The target was an HTH arsR-type domain-containing protein from Campylobacterales, a member of a helix-turn-helix family known for binding DNA. Its site centred on a loop with both greasy and polar side chains, bordered by helices and strands.

Target sequence: MDEALACCRQEVDENTLVLAQKVLDKKGVWLQECSDGFALLGNKVRLDIVYLLLNFPRLCVCDFCDLLKMSAPAVSQHLRKLKDGRLLFSKKEGVTVFYAVREEIKPKLANYLDIPYNKDESC

Starting nanobody sequence: QVQLVESGGGLVQAGGSLRLSCAVSGRLFGFYFVGWFRQAPGKEREFVATILWRVGVTLYADSVKGRFTISRDTAKNMVFLQMNSLKIEDTALYYCAVIQIYISGGRISGIIADYWGQGTQVTVSS

Here is the predicted structure of the unmutated complex.
């Protein structure tokens, strides 16, 4: 009795499963891109780097080393992953290489990392 | 489009207090400093104080440390500057601004305003 009620589906609707699969197919590329971004940001160091660069227009490797209490090789490895993942770009000014968040993705990152407070409850 | 509207300026005696308000409207990405600058007649506009909107960390010019306090109310989109122990040299037109802070080599290398309010006059008399 209880085992029958614990069954995941009591009736299979083939048309409903096809519809659900079409949803995945239509959004497949977008979902893959989201998954890659989550994996990239699913590291505390890389998340800290991105968050800092959303609040400050640019920083160099030494700034990150001081802020994160990390060695230059360790910081540089994370910066390379973020750059290869197309979240950051770098620009040399004199002898210093600065990193920044790419402008086109800032609105997406801001919305993602700064989840809005429920405005209906606060107003 | 971002708009900044200051209020709360006026005439006050030396040693007195005044509270400035800045209403922030328009679309920002939620990661910005809001701050105050001031300009006395014949002088360049100078930084006074700023607060990082989402995080709440603050920075003050040395000339106002201990006397001025910046704060914000994120629900009301307001920034405040509480000015205590006012001096005659605090007389100026006070501007609210949205700013960026640049850091190079562990030091602030620049403070650049993206948007300005129209200003509110503060006059401190003897």
């Amino acid at each position: 009795m209880d085992e029958a009620l614990a069954c995941c589906r009591q009736e299979v609707d083939e048309n409903t499963l096809v519809l659900a699969q079409k949803v995945l197919d239509k959004k497949g590329v977008w979902l893959q891109e989201c998954s890659d971004g989550f994996a990239l940001l699913g590291n505390k160091v890389r998340l800290d780097i991105v968050y800092l660069l959303l609040n400050f227009p640019r920083l160099c490797v030494c700034d990150f080393c001081d802020l994160l209490k990390m060695s230059a090789p360790a910081v540089s490895q994370h910066l390379r992953k973020l750059k290869d993942g197309r979240l950051l770009f770098s620009k040399k000014e004199g002898v210093t290489v600065f990193y920044a968040v790419r402008e086109e993705i800032k609105p997406k990152l801001a919305n993602y990392l700064d989840i809005p407070y429920n405005k209906d409850e606060s107003c | 489009q971002v708009q900044l509207v200051e209020s709360g300026g006026g005439l006050v005696q030396a040693g007195g207090s005044l509270r400035l308000s800045c209403a922030v409207s328009g679309r920002l990405f939620g990661f910005y400093f809001v701050g105050w600058f001031r300009q006395a007649p014949g002088k360049e506009r100078e930084f006074v104080a700023t607060i990082l909107w989402r995080v709440g960390v603050t920075l003050y010019a040395d000339s106002v440390k201990g006397r001025f306090t910046i704060s914000r109310d994120t629900a009301k989109n307001m920034v405040f500057l509480q000015m205590n122990s006012l001096k005659i040299e605090d007389t100026a037109l006070y501007y609210c601004a949205v700013i960026q802070i640049y850091i190079s080599g562990g030091r602030i290398s620049g403070i650049i305003a993206d948007y300005w309010g129209q200003g509110t006059q503060v006059t401190v008399s003897s």

Every complex described here was modelled, so the contacts and outcomes are predictions rather than measurements. Residues are numbered sequentially along each chain, not by an antibody scheme.

At the start, all three of the nanobody's binding loops reached the target. In CDR1, Phe31 nestled against the target's Tyr51, Leu54, Asn55 and Ala110. In CDR2, Arg54 formed a salt bridge with the target's Asp114. CDR3 ran along the target loop from Phe56 to Leu59 and on to Asp63. A script made each new design by swapping residues in the best one so far, called the parent.

The first design changed Tyr102 to Ile in CDR3 and ranked about level with the parent, so it was not kept. The tyrosine had rested on the target's Pro57 and Arg58, while isoleucine reached only Pro57. The binder's Gly105 also lost its backbone hydrogen bond to the target's Asp63. Neither contact seemed essential in this setting.

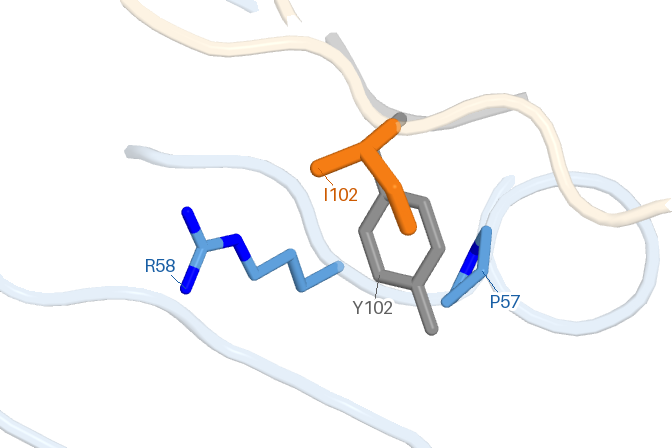
Tyr102 to Ile beside the target's Pro57 and Arg58, with the old side chain in gray, the new one in orange and target residues in blue. The close-ups each come from a single predicted structure, whose polar contacts are dashed; only those that persist from model to model count as bonds in the text.

Swapping Ile103 to Glu and Gly105 to Asp, both in CDR3, gave a design that ranked far lower. In the parent, Ile103 lay against the target's Phe56 and Leu59, and Gly105 bonded to its Asp63. The variant could not be placed reliably on the target. A charge facing a greasy patch and an acid facing another acid were both plausible causes, but the pair did not separate them.

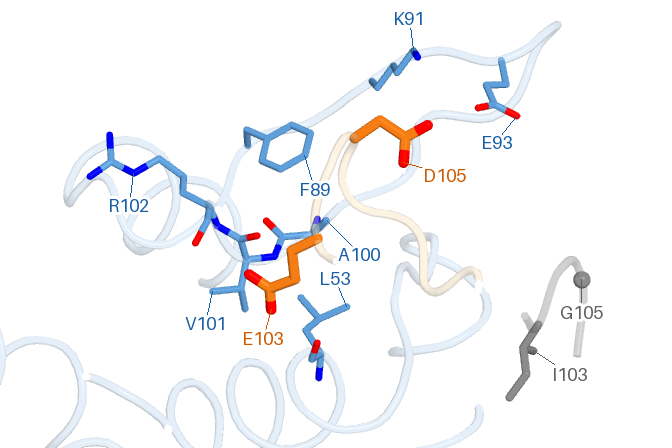
Ile103 to Glu and Gly105 to Asp, laid onto the parent's pose, with target residues including Leu53, Phe89, Lys91 and Glu93.

With Gly106 to Tyr in CDR3, the design ranked lower. The glycine's backbone had hydrogen-bonded to the target's Asp63, and with tyrosine there was no dependable bound arrangement. Glycine can adopt backbone angles that other residues resist, so this stretch may have needed its flexibility or its small size.

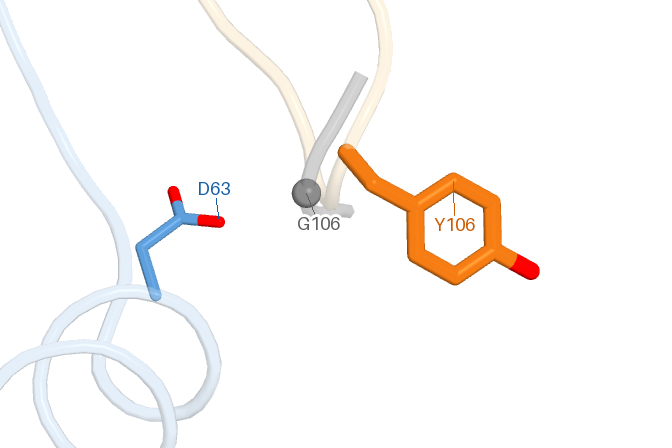
Gly106 to Tyr, shown with the target's Asp63.

Next door, Gly105 to Pro also ranked lower, and the nanobody's placement became uncertain. Proline stiffens the chain and has no amide hydrogen to donate, which could have upset the backbone's approach to the target's Asp63. Since Tyr102 to Ile had shed the Gly105 hydrogen bond at little cost, a change in loop shape seemed the likelier problem.

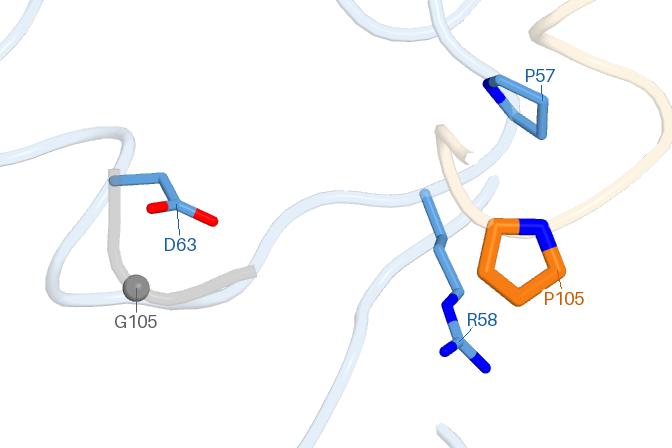
Gly105 to Pro, overlaid on the parent's pose, with the target's Pro57, Arg58 and Asp63.

Changing Ser104 to Asn in CDR3 left the ranking essentially unchanged. Serine had only grazed the target's Asp63 and Phe98, whereas the longer asparagine settled against Phe98, on a strand. That contact alone brought no clear gain, and the starting design remained the parent.

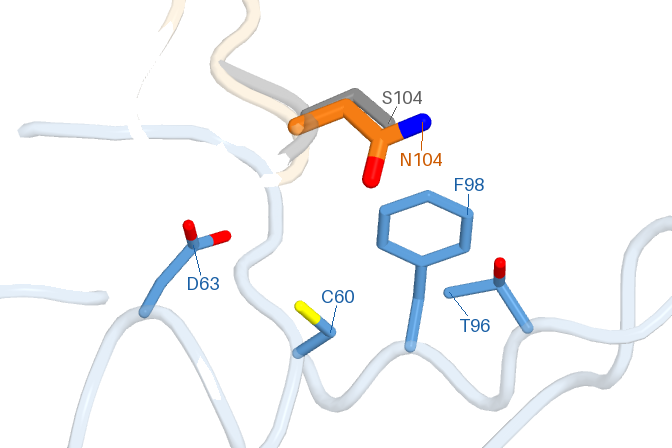
Ser104 to Asn among the target's Cys60, Asp63, Thr96 and Phe98.

A design pairing Arg54 to Leu in CDR2 with Gln100 to Pro in CDR3 ranked far lower. The parent's arginine had paired with the target's Asp114, and its glutamine had touched the target's Pro57, but the variant gave no trustworthy complex to inspect. Leucine cannot make a salt bridge and proline may have bent CDR3, so either swap could have been responsible.

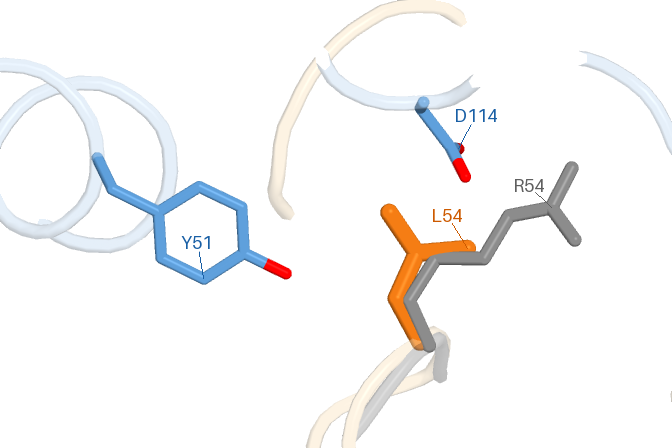
Arg54 to Leu, placed on the parent's pose, with the target's Tyr51 and Asp114.

Ser104 to His, in CDR3, ranked higher and became the new parent. Where serine had hardly reached the target, histidine lay against both Thr96 and Phe98. Its flat ring probably covered this strand surface better than asparagine, which had engaged only Phe98.

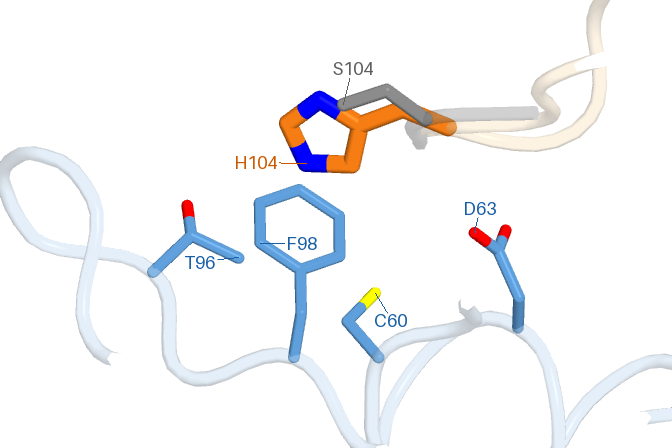
Ser104 to His with the target's Cys60, Asp63, Thr96 and Phe98.

On that parent, Phe33 to Asp in CDR1 together with Gly105 to Ser in CDR3 ranked far lower. Phe33 had leaned on the target's Phe56, and Gly105 had bonded to its Asp63. No convincing pose emerged after the swaps. An acid may have been a poor neighbour for the aromatic ring, or serine may have cramped the glycine-rich part of CDR3.

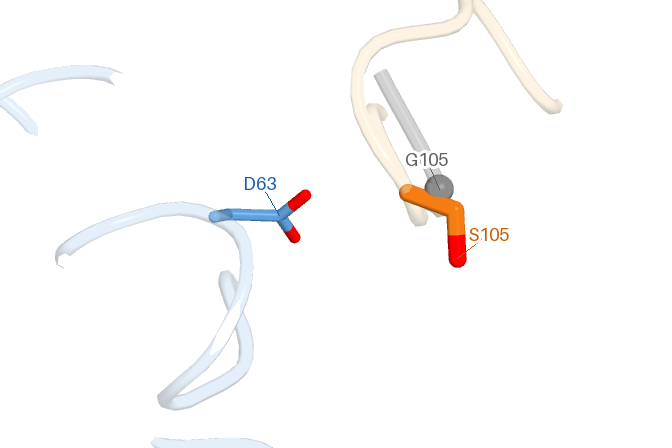
Gly105 to Ser, drawn with the target's Asp63.

Two CDR1 swaps, Phe29 to Glu and Phe33 to His, produced a design that ranked higher, and both were carried forward. Phe29 had touched the target's Pro107, while the glutamate made no lasting contact. Position 33 left the target's Phe56 to sit against Asn55 and hydrogen-bond to its backbone. The whole pose shifted, with the binder's Leu52 moving from the target's Asn55 to Phe56 and the binder's Phe31 losing a contact with the target's Asp114.

Histidine keeps a flat ring while adding hydrogen-bonding nitrogens, which might explain why it suited a spot between polar and aromatic residues. Neither swap was tested alone, though, so the gain belonged to the pair.

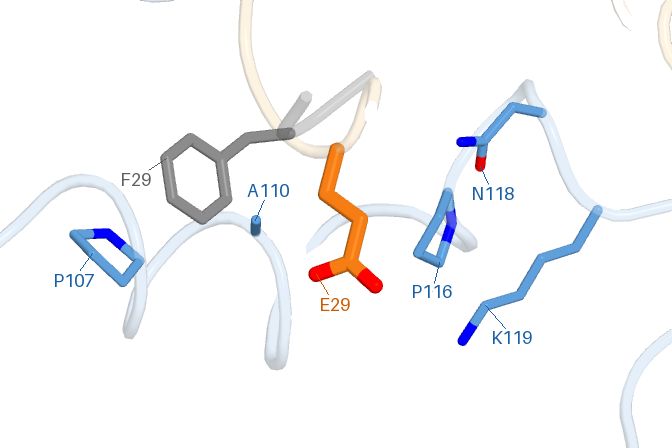
Phe29 to Glu, with target residues including Pro107, Ala110 and Lys119.

The design with Val57 to Ala in CDR2 ranked higher and took over as parent. Neither valine nor alanine touched the target consistently, so the contacts did not explain the improvement.

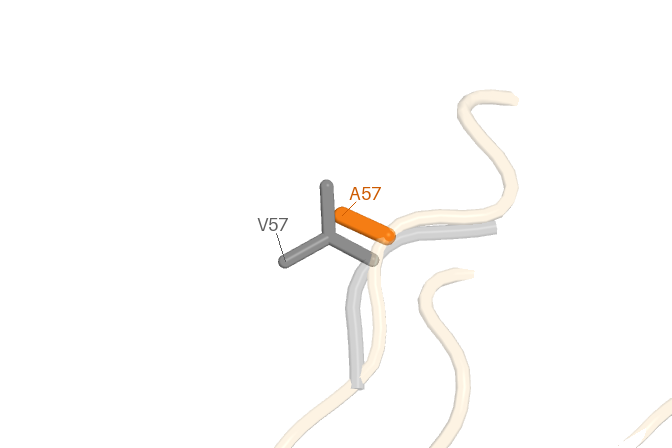
Val57 to Ala, with no target residue near enough to be drawn.

Back in CDR3, Tyr102 to Arg ranked far lower. Tyrosine had lain across the target's Pro57 and Arg58, and its replacement put a positive charge close to that same Arg58. The binder's His104 also slipped off the target's Thr96. Because uncharged isoleucine had been tolerated here in an earlier parent, repulsion was a better explanation than loss of the ring.

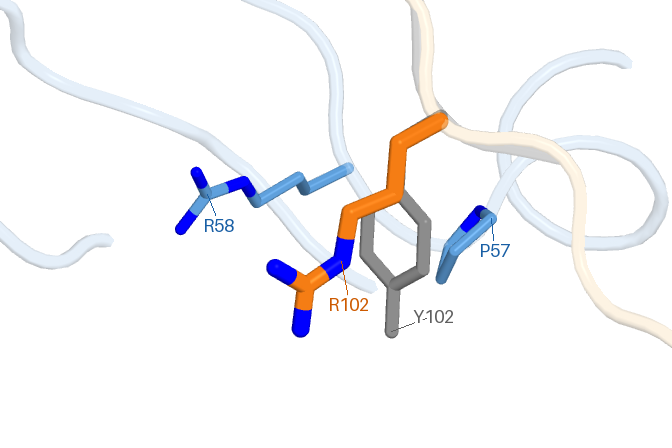
Tyr102 to Arg next to the target's Pro57 and Arg58.

When the swap was Ile101 to Glu in CDR3, the design ranked far below its parent. Isoleucine had made a hydrophobic contact with the target's Phe56, and the glutamate version could not be positioned with confidence. Pressing a carboxylate against a nonpolar ring strips away its water without offering a partner, which probably accounted for the drop.

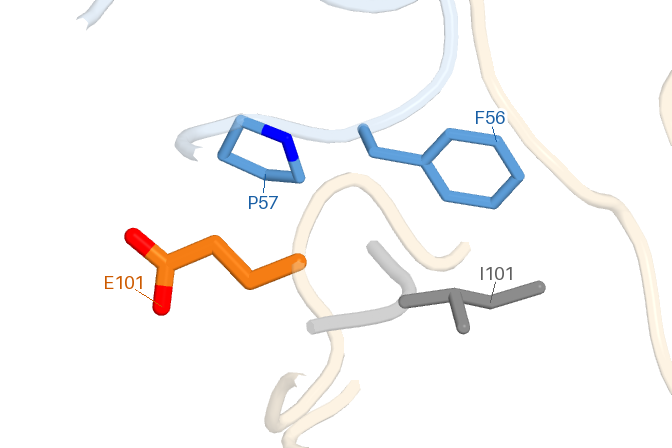
Ile101 to Glu, superposed on the parent's pose, with the target's Phe56 and Pro57.

Combining Val34 to Pro in CDR1 with Arg54 to Asn in CDR2 lowered the ranking. Position 34 had no stable target contact before or after. At position 54, the salt bridge and packing with the target's Asp114 gave way to a hydrogen bond with its Asn55.

The binder's Phe31 moved too, giving up its packing against the target's Tyr51, Leu54 and Ala110 for contacts with Phe56 and Pro57 and a backbone hydrogen bond to Leu54. The new contacts apparently did not make up for the old ones, although it was unclear which swap drove the change.

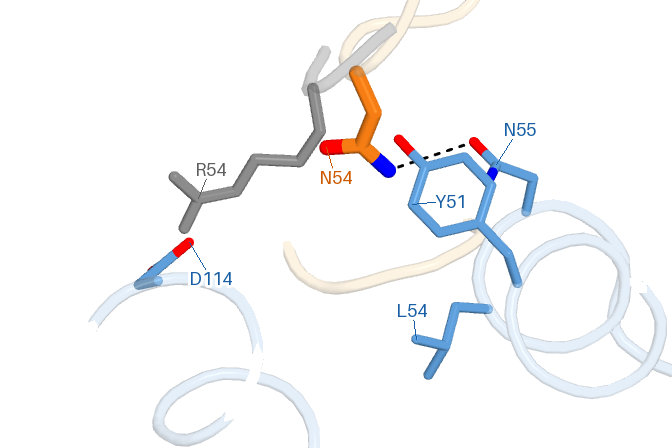
Arg54 to Asn with the target's Tyr51, Leu54, Asn55 and Asp114.

Tyr102 to Thr and Ile103 to Leu, made together in CDR3, ranked far lower. Threonine kept the target's Pro57 but lost Arg58, and leucine touched Phe56 and Leu59 just as isoleucine had. Elsewhere, the binder's Arg54 picked up the target's Ala110, while its His104 came away from both Thr96 and Phe98. Losing that strand contact may have been the main cost, a reminder that modest swaps can dislodge a neighbour.

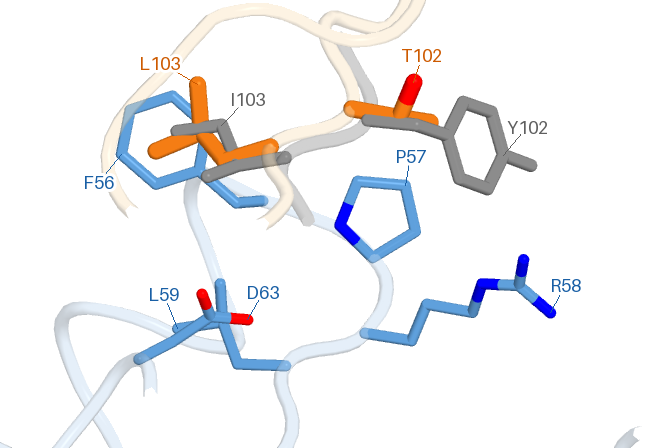
Tyr102 to Thr and Ile103 to Leu along the target's Phe56, Pro57, Arg58 and Leu59.

Gln100 to Glu in CDR3 ranked about the same as the parent, which stayed in place. The two side chains are nearly the same shape, and both rested on the target's Pro57. This position seemed to accept a negative charge that the adjacent position 101 had not.

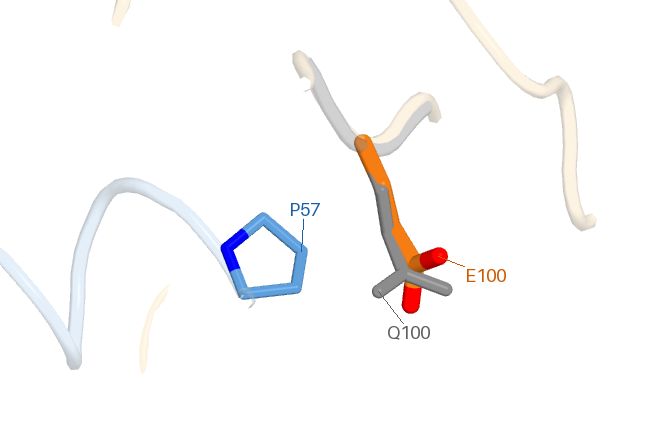
Gln100 to Glu beside the target's Pro57.

The best design overall was the one made by Val57 to Ala, which also carried Phe29 to Glu, Phe33 to His and Ser104 to His. It ranked far higher than the starting nanobody, and its interface was predicted with moderate confidence.

Final nanobody sequence: QVQLVESGGGLVQAGGSLRLSCAVSGRLEGFYHVGWFRQAPGKEREFVATILWRVGATLYADSVKGRFTISRDTAKNMVFLQMNSLKIEDTALYYCAVIQIYIHGGRISGIIADYWGQGTQVTVSS

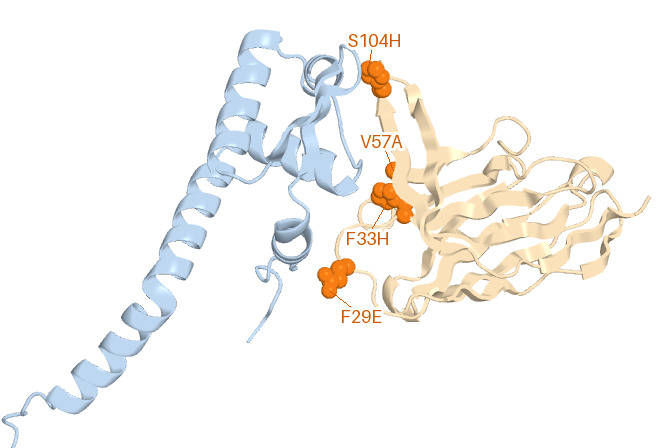
The final complex, with the target in pale blue, the binder in pale orange and the side chains that differ from the start as orange spheres.

For this target, the predictions favored a binder that covered the central loop with hydrophobic side chains: isoleucines at 101 and 103 over the patch formed by the target's Phe56 and Leu59, and an uncharged residue such as tyrosine at 102 over Pro57. On the helices, they favored the binder's aromatic Phe31 against Tyr51, Leu54 and Ala110, and its positive Arg54 facing Asp114, though Phe31 was never swapped and Arg54 only in pairs. A histidine ring at binder position 104 extended the interface to the target's Thr96 and Phe98. Another at 33, introduced alongside Glu29, supplied a hydrogen bond to the backbone of the target's Asn55.

The models also favored keeping the binder's glycines at 105 and 106, where the backbone met the target's Asp63. The things to avoid were acids aimed at the target's Phe56 patch, a positive charge beside its Arg58, bulk or rigidity at those two glycines, and CDR3 changes that lifted His104 off the strands.